Q: What are the target and the starting design, and how do they sit together?

A: The target is an HTH LytTR-type domain-containing protein from Paenibacillus alvei, possibly just one domain of it: MKITVSIDPSGEEGLIMISVKNVLYLEYEKSVNRVLVHTRYHHYFLPGPTKFWVTGLNNSGFFLRFVDRTNAVNLQNILRIDKTRKSITFKGSTKTCVISRRMLNQIVDEFMKIK

The starting design is a 72-residue minibinder: NKEIEKLKRVLNMLKGIKKGMEEFLAKFEAKKSKGEKLSEDEEEFDEEFKQNLPVVKKGIERVKEKIKKLEQ

In silico complex, binder last:
Amino acid sequence: MKITVSIDPSGEEGLIMISVKNVLYLEYEKSVNRVLVHTRYHHYFLPGPTKFWVTGLNNSGFFLRFVDRTNAVNLQNILRIDKTRKSITFKGSTKTCVISRRMLNQIVDEFMKIK
Amino acid sequence: NKEIEKLKRVLNMLKGIKKGMEEFLAKFEAKKSKGEKLSEDEEEFDEEFKQNLPVVKKGIERVKEKIKKLEQ
Repeated sequence: MKITVSIDPSGEEGLIMISVKNVLYLEYEKSVNRVLVHTRYHHYFLPGPTKFWVTGLNNSGFFLRFVDRTNAVNLQNILRIDKTRKSITFKGSTKTCVISRRMLNQIVDEFMKIK
Repeated sequence: NKEIEKLKRVLNMLKGIKKGMEEFLAKFEAKKSKGEKLSEDEEEFDEEFKQNLPVVKKGIERVKEKIKKLEQ
């Protein structure tokens, strides 16, 4: 499945298509009021709210989970979860995402189910 | 000027995207020229970057023109 994303926050500079399987995590960015779509090498933009995309993609066969108020992780791209640091590393990337204390056990359990 | 500074930040971001795509495409091409096979993931990114790089390049030119017009 592919999604259309903008290369800039306003969408004025163009839209591109990316594969959803290559999405590492979604991040709400308050300063531009946009959802950042993090891939292994770049990030792109979607209009909000983040929950719209998390719900829609999960109902389309993906496994996105909120790890705090602003970040939703694609469980299928997790390489490792560090329980002590409450951090996620991703396959093929140096990017990391922090998990809130509240969500840690749930994210670990769900990751182990799909691993 | 706030608008010019906003456009300059967008320009720098797009240049970073372009550079990253070009570096990976060059790496993939170097592998092919040595007779090495790209992995399945590398083939997908090669296709994706080739498809998307022209849009990024046009976006860079568009932002440059907007800045130029505002500086006149």

All structures and outcomes here are computed, and none is measured. Two binder helices form the interface. The first rests against target residues including I7, Y41, H42 and Y44. The second runs from the target's E12 and E13, along the strand containing I16 and I18, to K21 and N22. Each round changes the template, meaning the best design so far.

Q: The first round is V55→A. The binder's V55 rests against the target's G14 and I16. Is the variant predicted to be less sticky?

A: Yes, less sticky, so the template stays. The model no longer places the binder with confidence. Alanine lacks valine's two methyl branches and probably leaves a gap against the target.

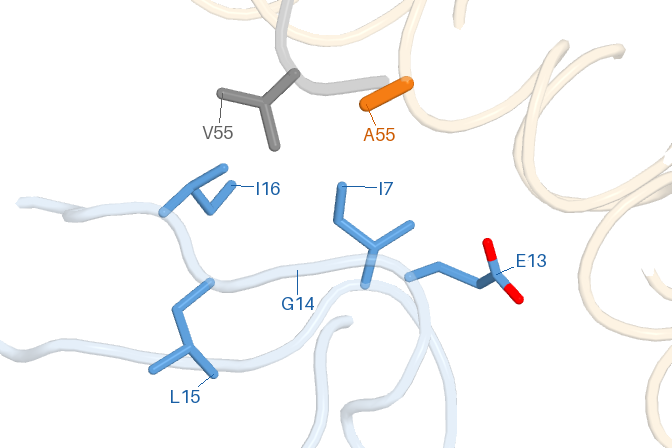
The binder's V55→A near target G14 and I16, with the old side chain gray, the new one orange and target residues blue. Only one of the repeated predictions is pictured each time, with dashes for its possible hydrogen bonds; only those that persist from model to model count as bonds in the text.

Q: Next is I17→H, where the binder's isoleucine touches the target's H42 and Y44. Does that improve or worsen predicted binding?

A: Neither; it looks neutral and is not kept. Histidine holds both contacts and adds hydrogen bonds, from its own backbone to target H42 and to the backbone of target H43. Meanwhile binder L14 loses touch with target E13, so gains and losses may cancel.

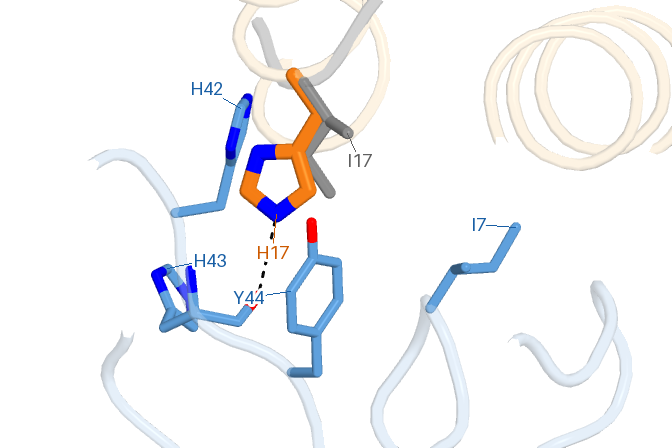
The binder's I17→H beside target H42, H43 and Y44.

Q: In the model, does V55→Q, replacing the valine against target G14 and I16, tighten or loosen the complex?

A: It loosens the complex, and valine stays. No reliable binding arrangement emerges. Glutamine is longer and ends in a polar amide, probably a poor match for a close, nonpolar contact.

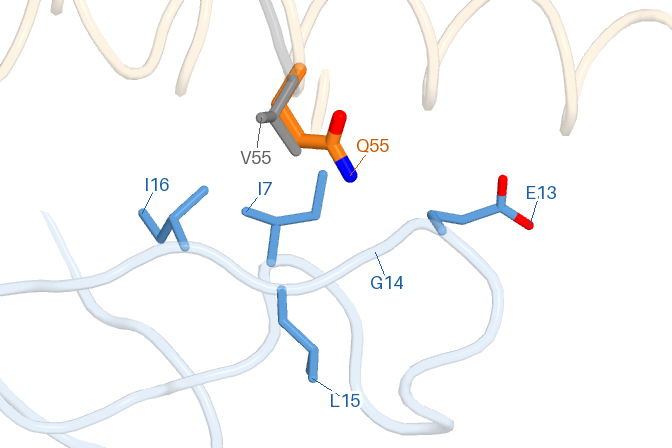
The binder's V55→Q near target G14 and I16.

Q: The binder's N52 lies against target I16 and hydrogen-bonds to the backbone of target M17. With N52→F, should we expect a less sticky binder?

A: Yes, the prediction is less sticky, and the change is dropped. The binder's position becomes uncertain. Phenylalanine's ring is bulkier and cannot hydrogen-bond to the target strand as the amide does, and either difference could matter.

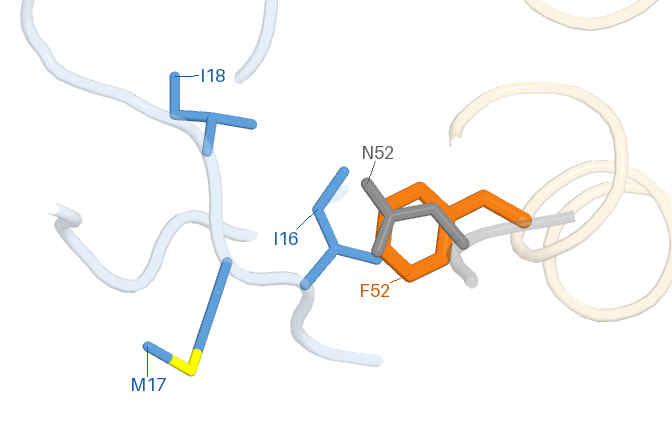
The binder's N52→F beside target I16, M17 and I18.

Q: Now V55→N/V63→N. Binder V55 meets target G14 and I16, and V63 touches target E13. Does the pair improve or worsen computed binding?

A: It worsens it, leaving no trustworthy model of the complex, so the template stands. Both changes put a polar amide where a hydrocarbon rests on the target, which may cost packing. Their separate effects are unknown.

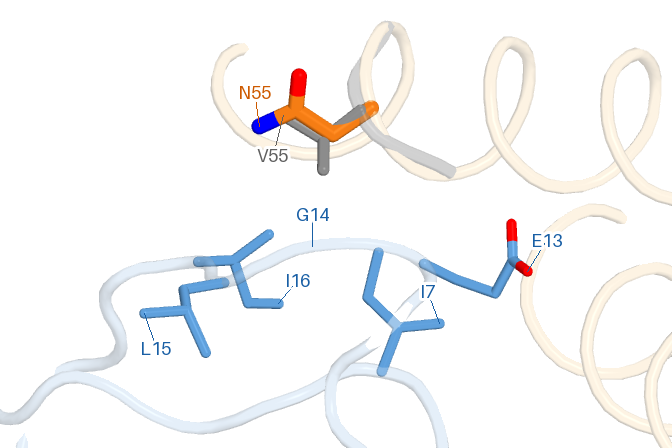
The binder's V55→N, one of this round's changes, near target G14 and I16.

Q: What about V55→Y, at that same contact with target G14 and I16? Is the modelled complex tighter or looser?

A: Looser, and tyrosine is not adopted. The model cannot settle on a placement. Target G14 has no side chain, so the helix may approach too closely to leave room for a ring.

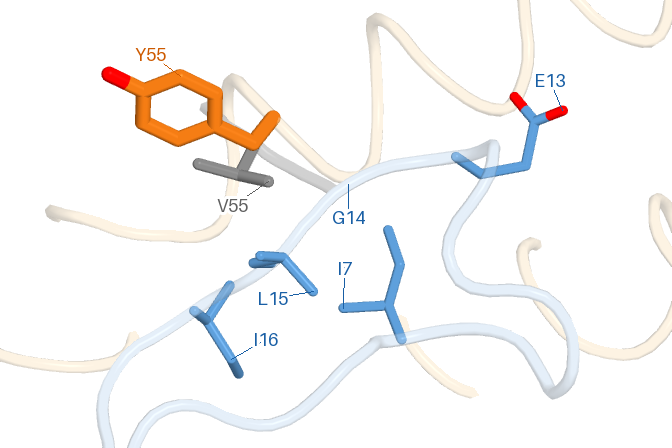
The binder's V55→Y near target G14 and I16.

Q: On the first helix, binder M13 touches the target's D8 and F45. Does M13→S make the binder less sticky in the prediction?

A: No, it is predicted to be stickier, and this becomes the template. Serine makes no lasting contact with the target, so contacts alone do not explain the gain. Perhaps the long methionine is an awkward fit beside the charged D8.

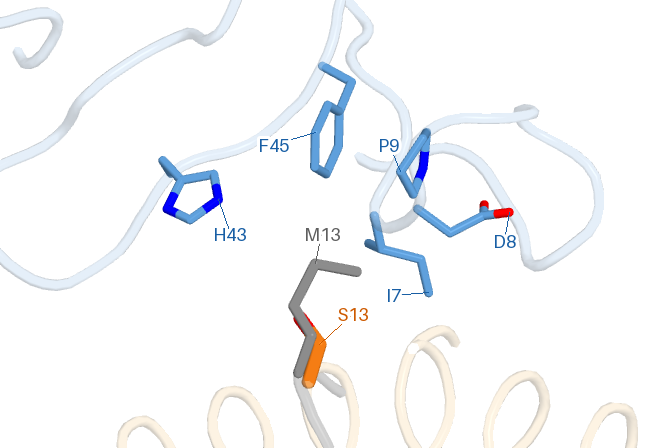
The binder's M13→S near target D8, P9 and F45.

Q: Binder K58 has no stable contact with the target. Does K58→R improve or worsen predicted binding?

A: Neither, and lysine stays. Arginine keeps the positive charge and does not engage the target either, which may be why little changes. Elsewhere, binder D41 gains a salt bridge with target K21, while binder F45 loses contact with target Y41.

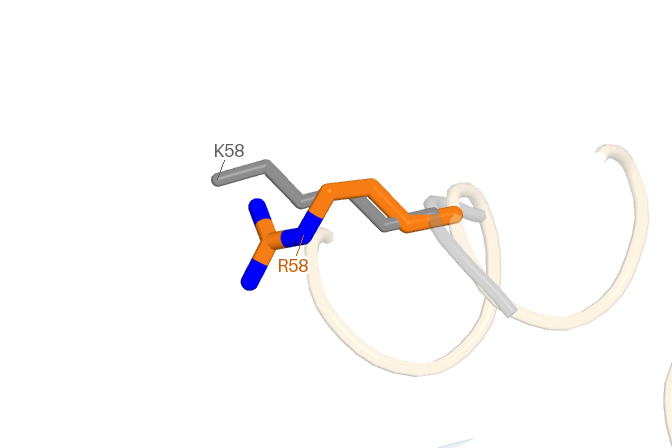
The binder's K58→R, with no target residue close enough to draw.

Q: Next comes L14→Y/N52→S. Binder L14 sits against target I7 and E13, while N52 touches target I16 and bonds to the M17 backbone. Does the computed complex tighten or loosen?

A: It loosens greatly, and neither change is kept. The binder has no dependable placement. Tyrosine may crowd the leucine's site, and serine may be too short to reach the strand, but the pair does not show which matters more.

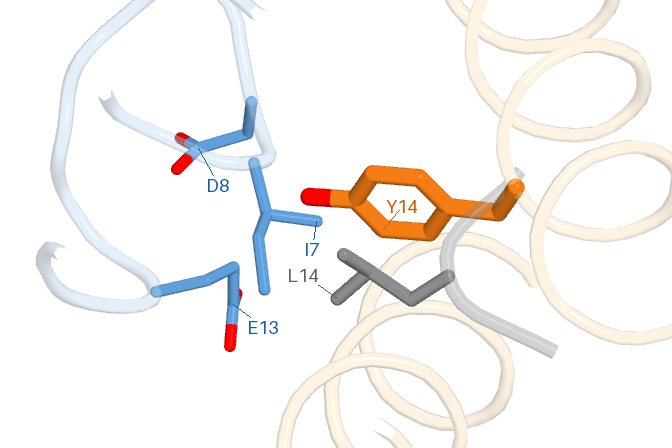
The binder's L14→Y, one of this round's changes, near target I7, D8 and E13.

Q: With V55→W, tryptophan replaces the valine resting on target G14 and I16. Is the binder expected to be less sticky?

A: Yes, much less sticky in the prediction, with no convincing bound arrangement. Valine remains. Smaller, polar and aromatic replacements have all fared worse, suggesting that this spot needs a compact nonpolar side chain that fills it without crowding.

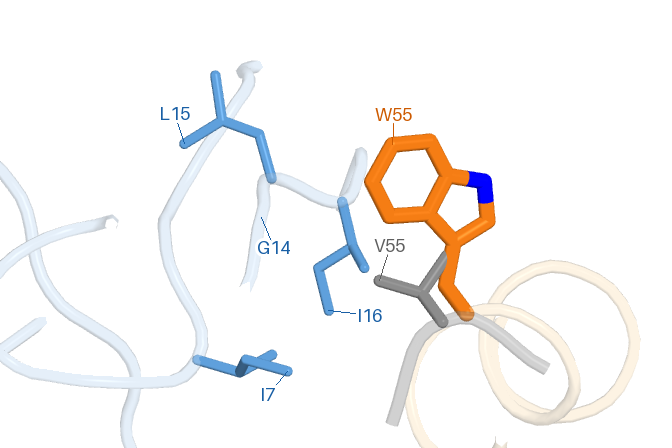
The binder's V55→W near target G14, L15 and I16.

Q: The binder's F24 leans on the target's Y41. Does F24→V improve or worsen binding in the model?

A: It improves it, and V24 joins S13 in the template. Valine still touches Y41. Elsewhere, the backbone of binder I17 gains a hydrogen bond to target H42, and binder D41 forms salt bridges with target K21 and R40. The smaller side chain may let the helices settle better against this loop.

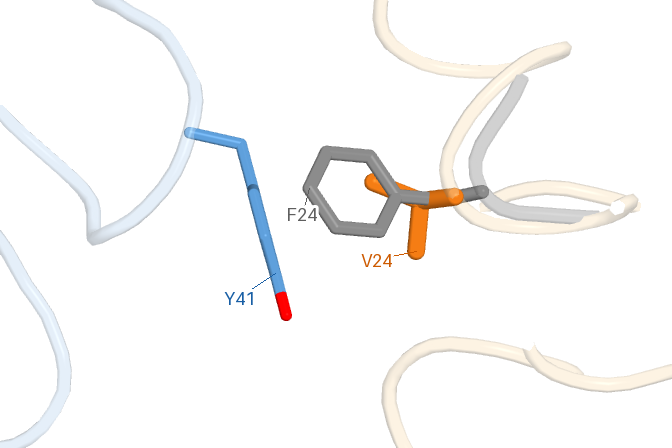
The binder's F24→V beside target Y41.

Q: Binder E40 only grazes target K21. Does E40→N tighten or loosen the modelled complex?

A: Neither; it is about the same, and glutamate stays. Asparagine has no persistent target contact. The negative charge it removes is probably too peripheral to contribute much.

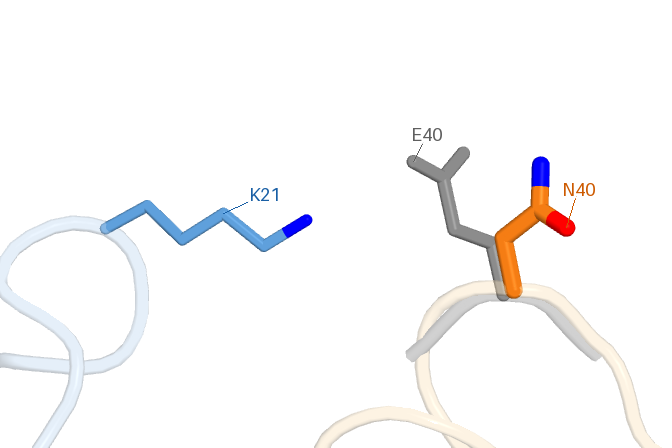
The binder's E40→N near target K21.

Q: Binder E44 hydrogen-bonds to target S19, and both rests against target K21 and forms a salt bridge with it. Is E44→D predicted to be less sticky?

A: No, stickier, and D44 enters the template. Aspartate keeps both interactions with K21, although the S19 bond goes and binder D41 loses its own bridge to K21. The contacts offer no clear explanation. A shorter acid may hold the lysine while giving up less flexibility.

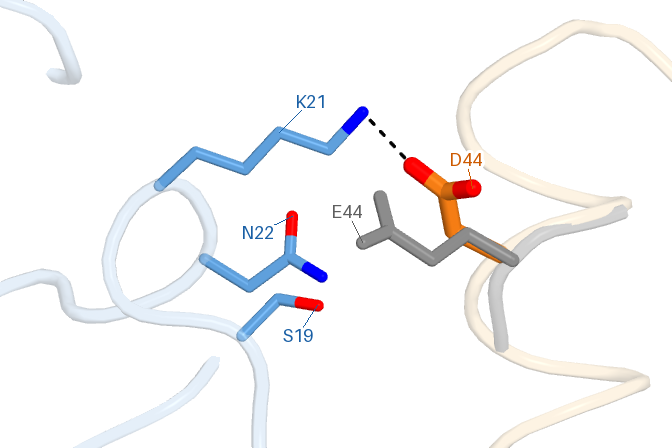
The binder's E44→D beside target S19, K21 and N22.

Q: Now I17→L/F49→Y. Binder I17 touches target H42 and Y44, with a bond from its backbone to H42, and F49 lies against target Y41 and H42. Does the pair improve or worsen predicted binding?

A: It improves it greatly, and both changes are carried forward. Leucine loses the backbone bond but reaches target I7 as well as H42 and Y44. Tyrosine keeps the ring contacts and adds a hydrogen bond to H42. Elsewhere, binder R62 gains packing against target E13, while D44 loses its packing against target K21. Broader nonpolar contact and the new hydroxyl could both help, but neither change is tested alone.

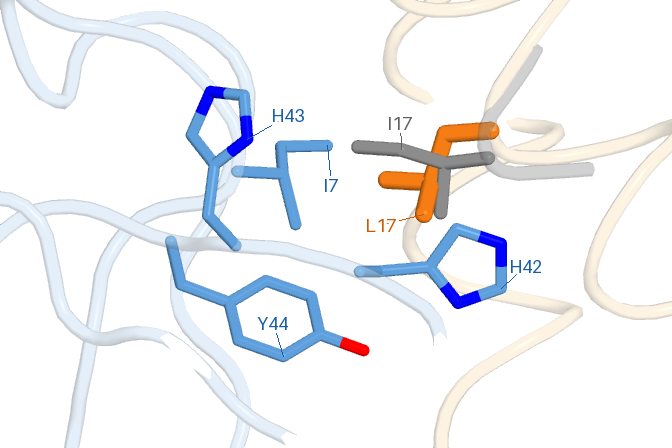
The binder's I17→L, one of this round's changes, beside target I7, H42 and Y44.

Q: Binder D44 forms a salt bridge with target K21, and K66 bridges to target E12 and E13. In the model, does D44→E/K66→V tighten or loosen the complex?

A: It loosens it, so the template holds. Glutamate keeps the K21 bridge and adds a hydrogen bond to target N22, but valine has no regular target contact. Losing the positive charge beside the acidic loop plausibly hurts. However, the pair also undoes the favorable E44→D, so K66→V cannot take all the blame.

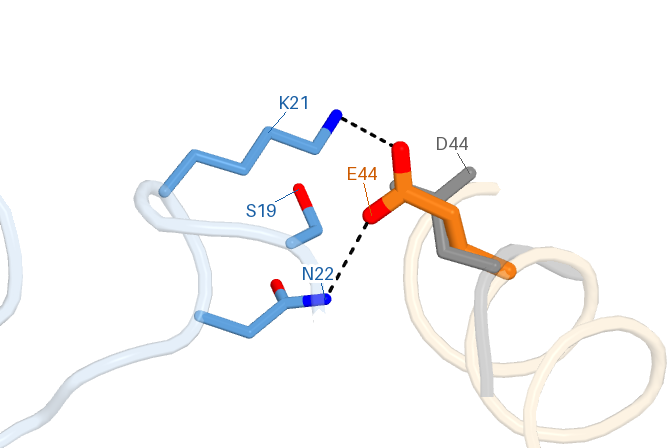
The binder's D44→E, one of this round's changes, beside target S19, K21 and N22.

Q: Next is G20→Q/N52→M. Binder G20 just brushes target H42, while N52 meets target I16 and bonds to the M17 backbone. Is this variant predicted to be less sticky?

A: Yes, far less sticky, and both changes are discarded. The model gives no reliable placement. Glutamine may crowd the H42 loop, and methionine cannot replace the amide's hydrogen bond. Every variant lacking N52 fares worse, though only N52→F isolates that position.

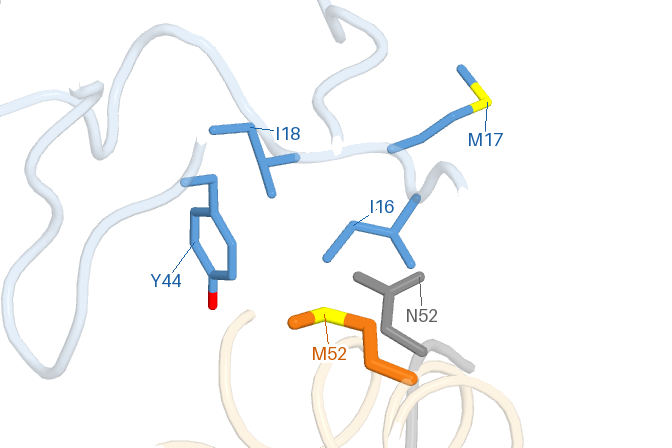
The binder's N52→M, one of this round's changes, beside target I16, M17 and I18.

Q: Which design is best overall?

A: The one carrying M13→S/I17→L/F24→V/E44→D/F49→Y. It is predicted to bind far better than the start, with a confidently modelled interface: NKEIEKLKRVLNSLKGLKKGMEEVLAKFEAKKSKGEKLSEDEEDFDEEYKQNLPVVKKGIERVKEKIKKLEQ

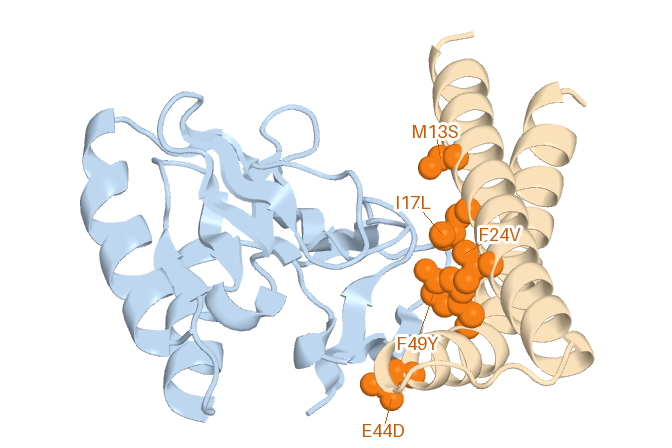
The whole final complex, with the target pale blue, the binder pale orange and side chains that differ from the start as orange spheres.

Q: What does this target want from a binder?

A: Along the target strand, the predictions favor compact, nonpolar V55 against G14 and I16, and the amide of N52 bonding to the M17 backbone. Around target I7, Y41, H42 and Y44, they favor aliphatic side chains at binder positions 14, 17 and 24, with rings at 45 and 49. Leucine at 17 and hydrogen-bonding tyrosine at 49 are supported as a pair.

Complementary charges flank this core in the model. The binder's acidic D41 and D44 meet target R40 and K21, while its basic R62 and K66 face the loop carrying E12 and E13.

The predictions prefer serine to methionine at 13, valine to phenylalanine at 24 and aspartate to glutamate at 44, and are indifferent to the changes tried at 40 and 58. They argue against shrinking or enlarging V55, making it polar or replacing N52. More tentatively, since the evidence comes from paired changes, they discourage added bulk at 14 or 20, a polar residue at 63 and loss of the charge at 66.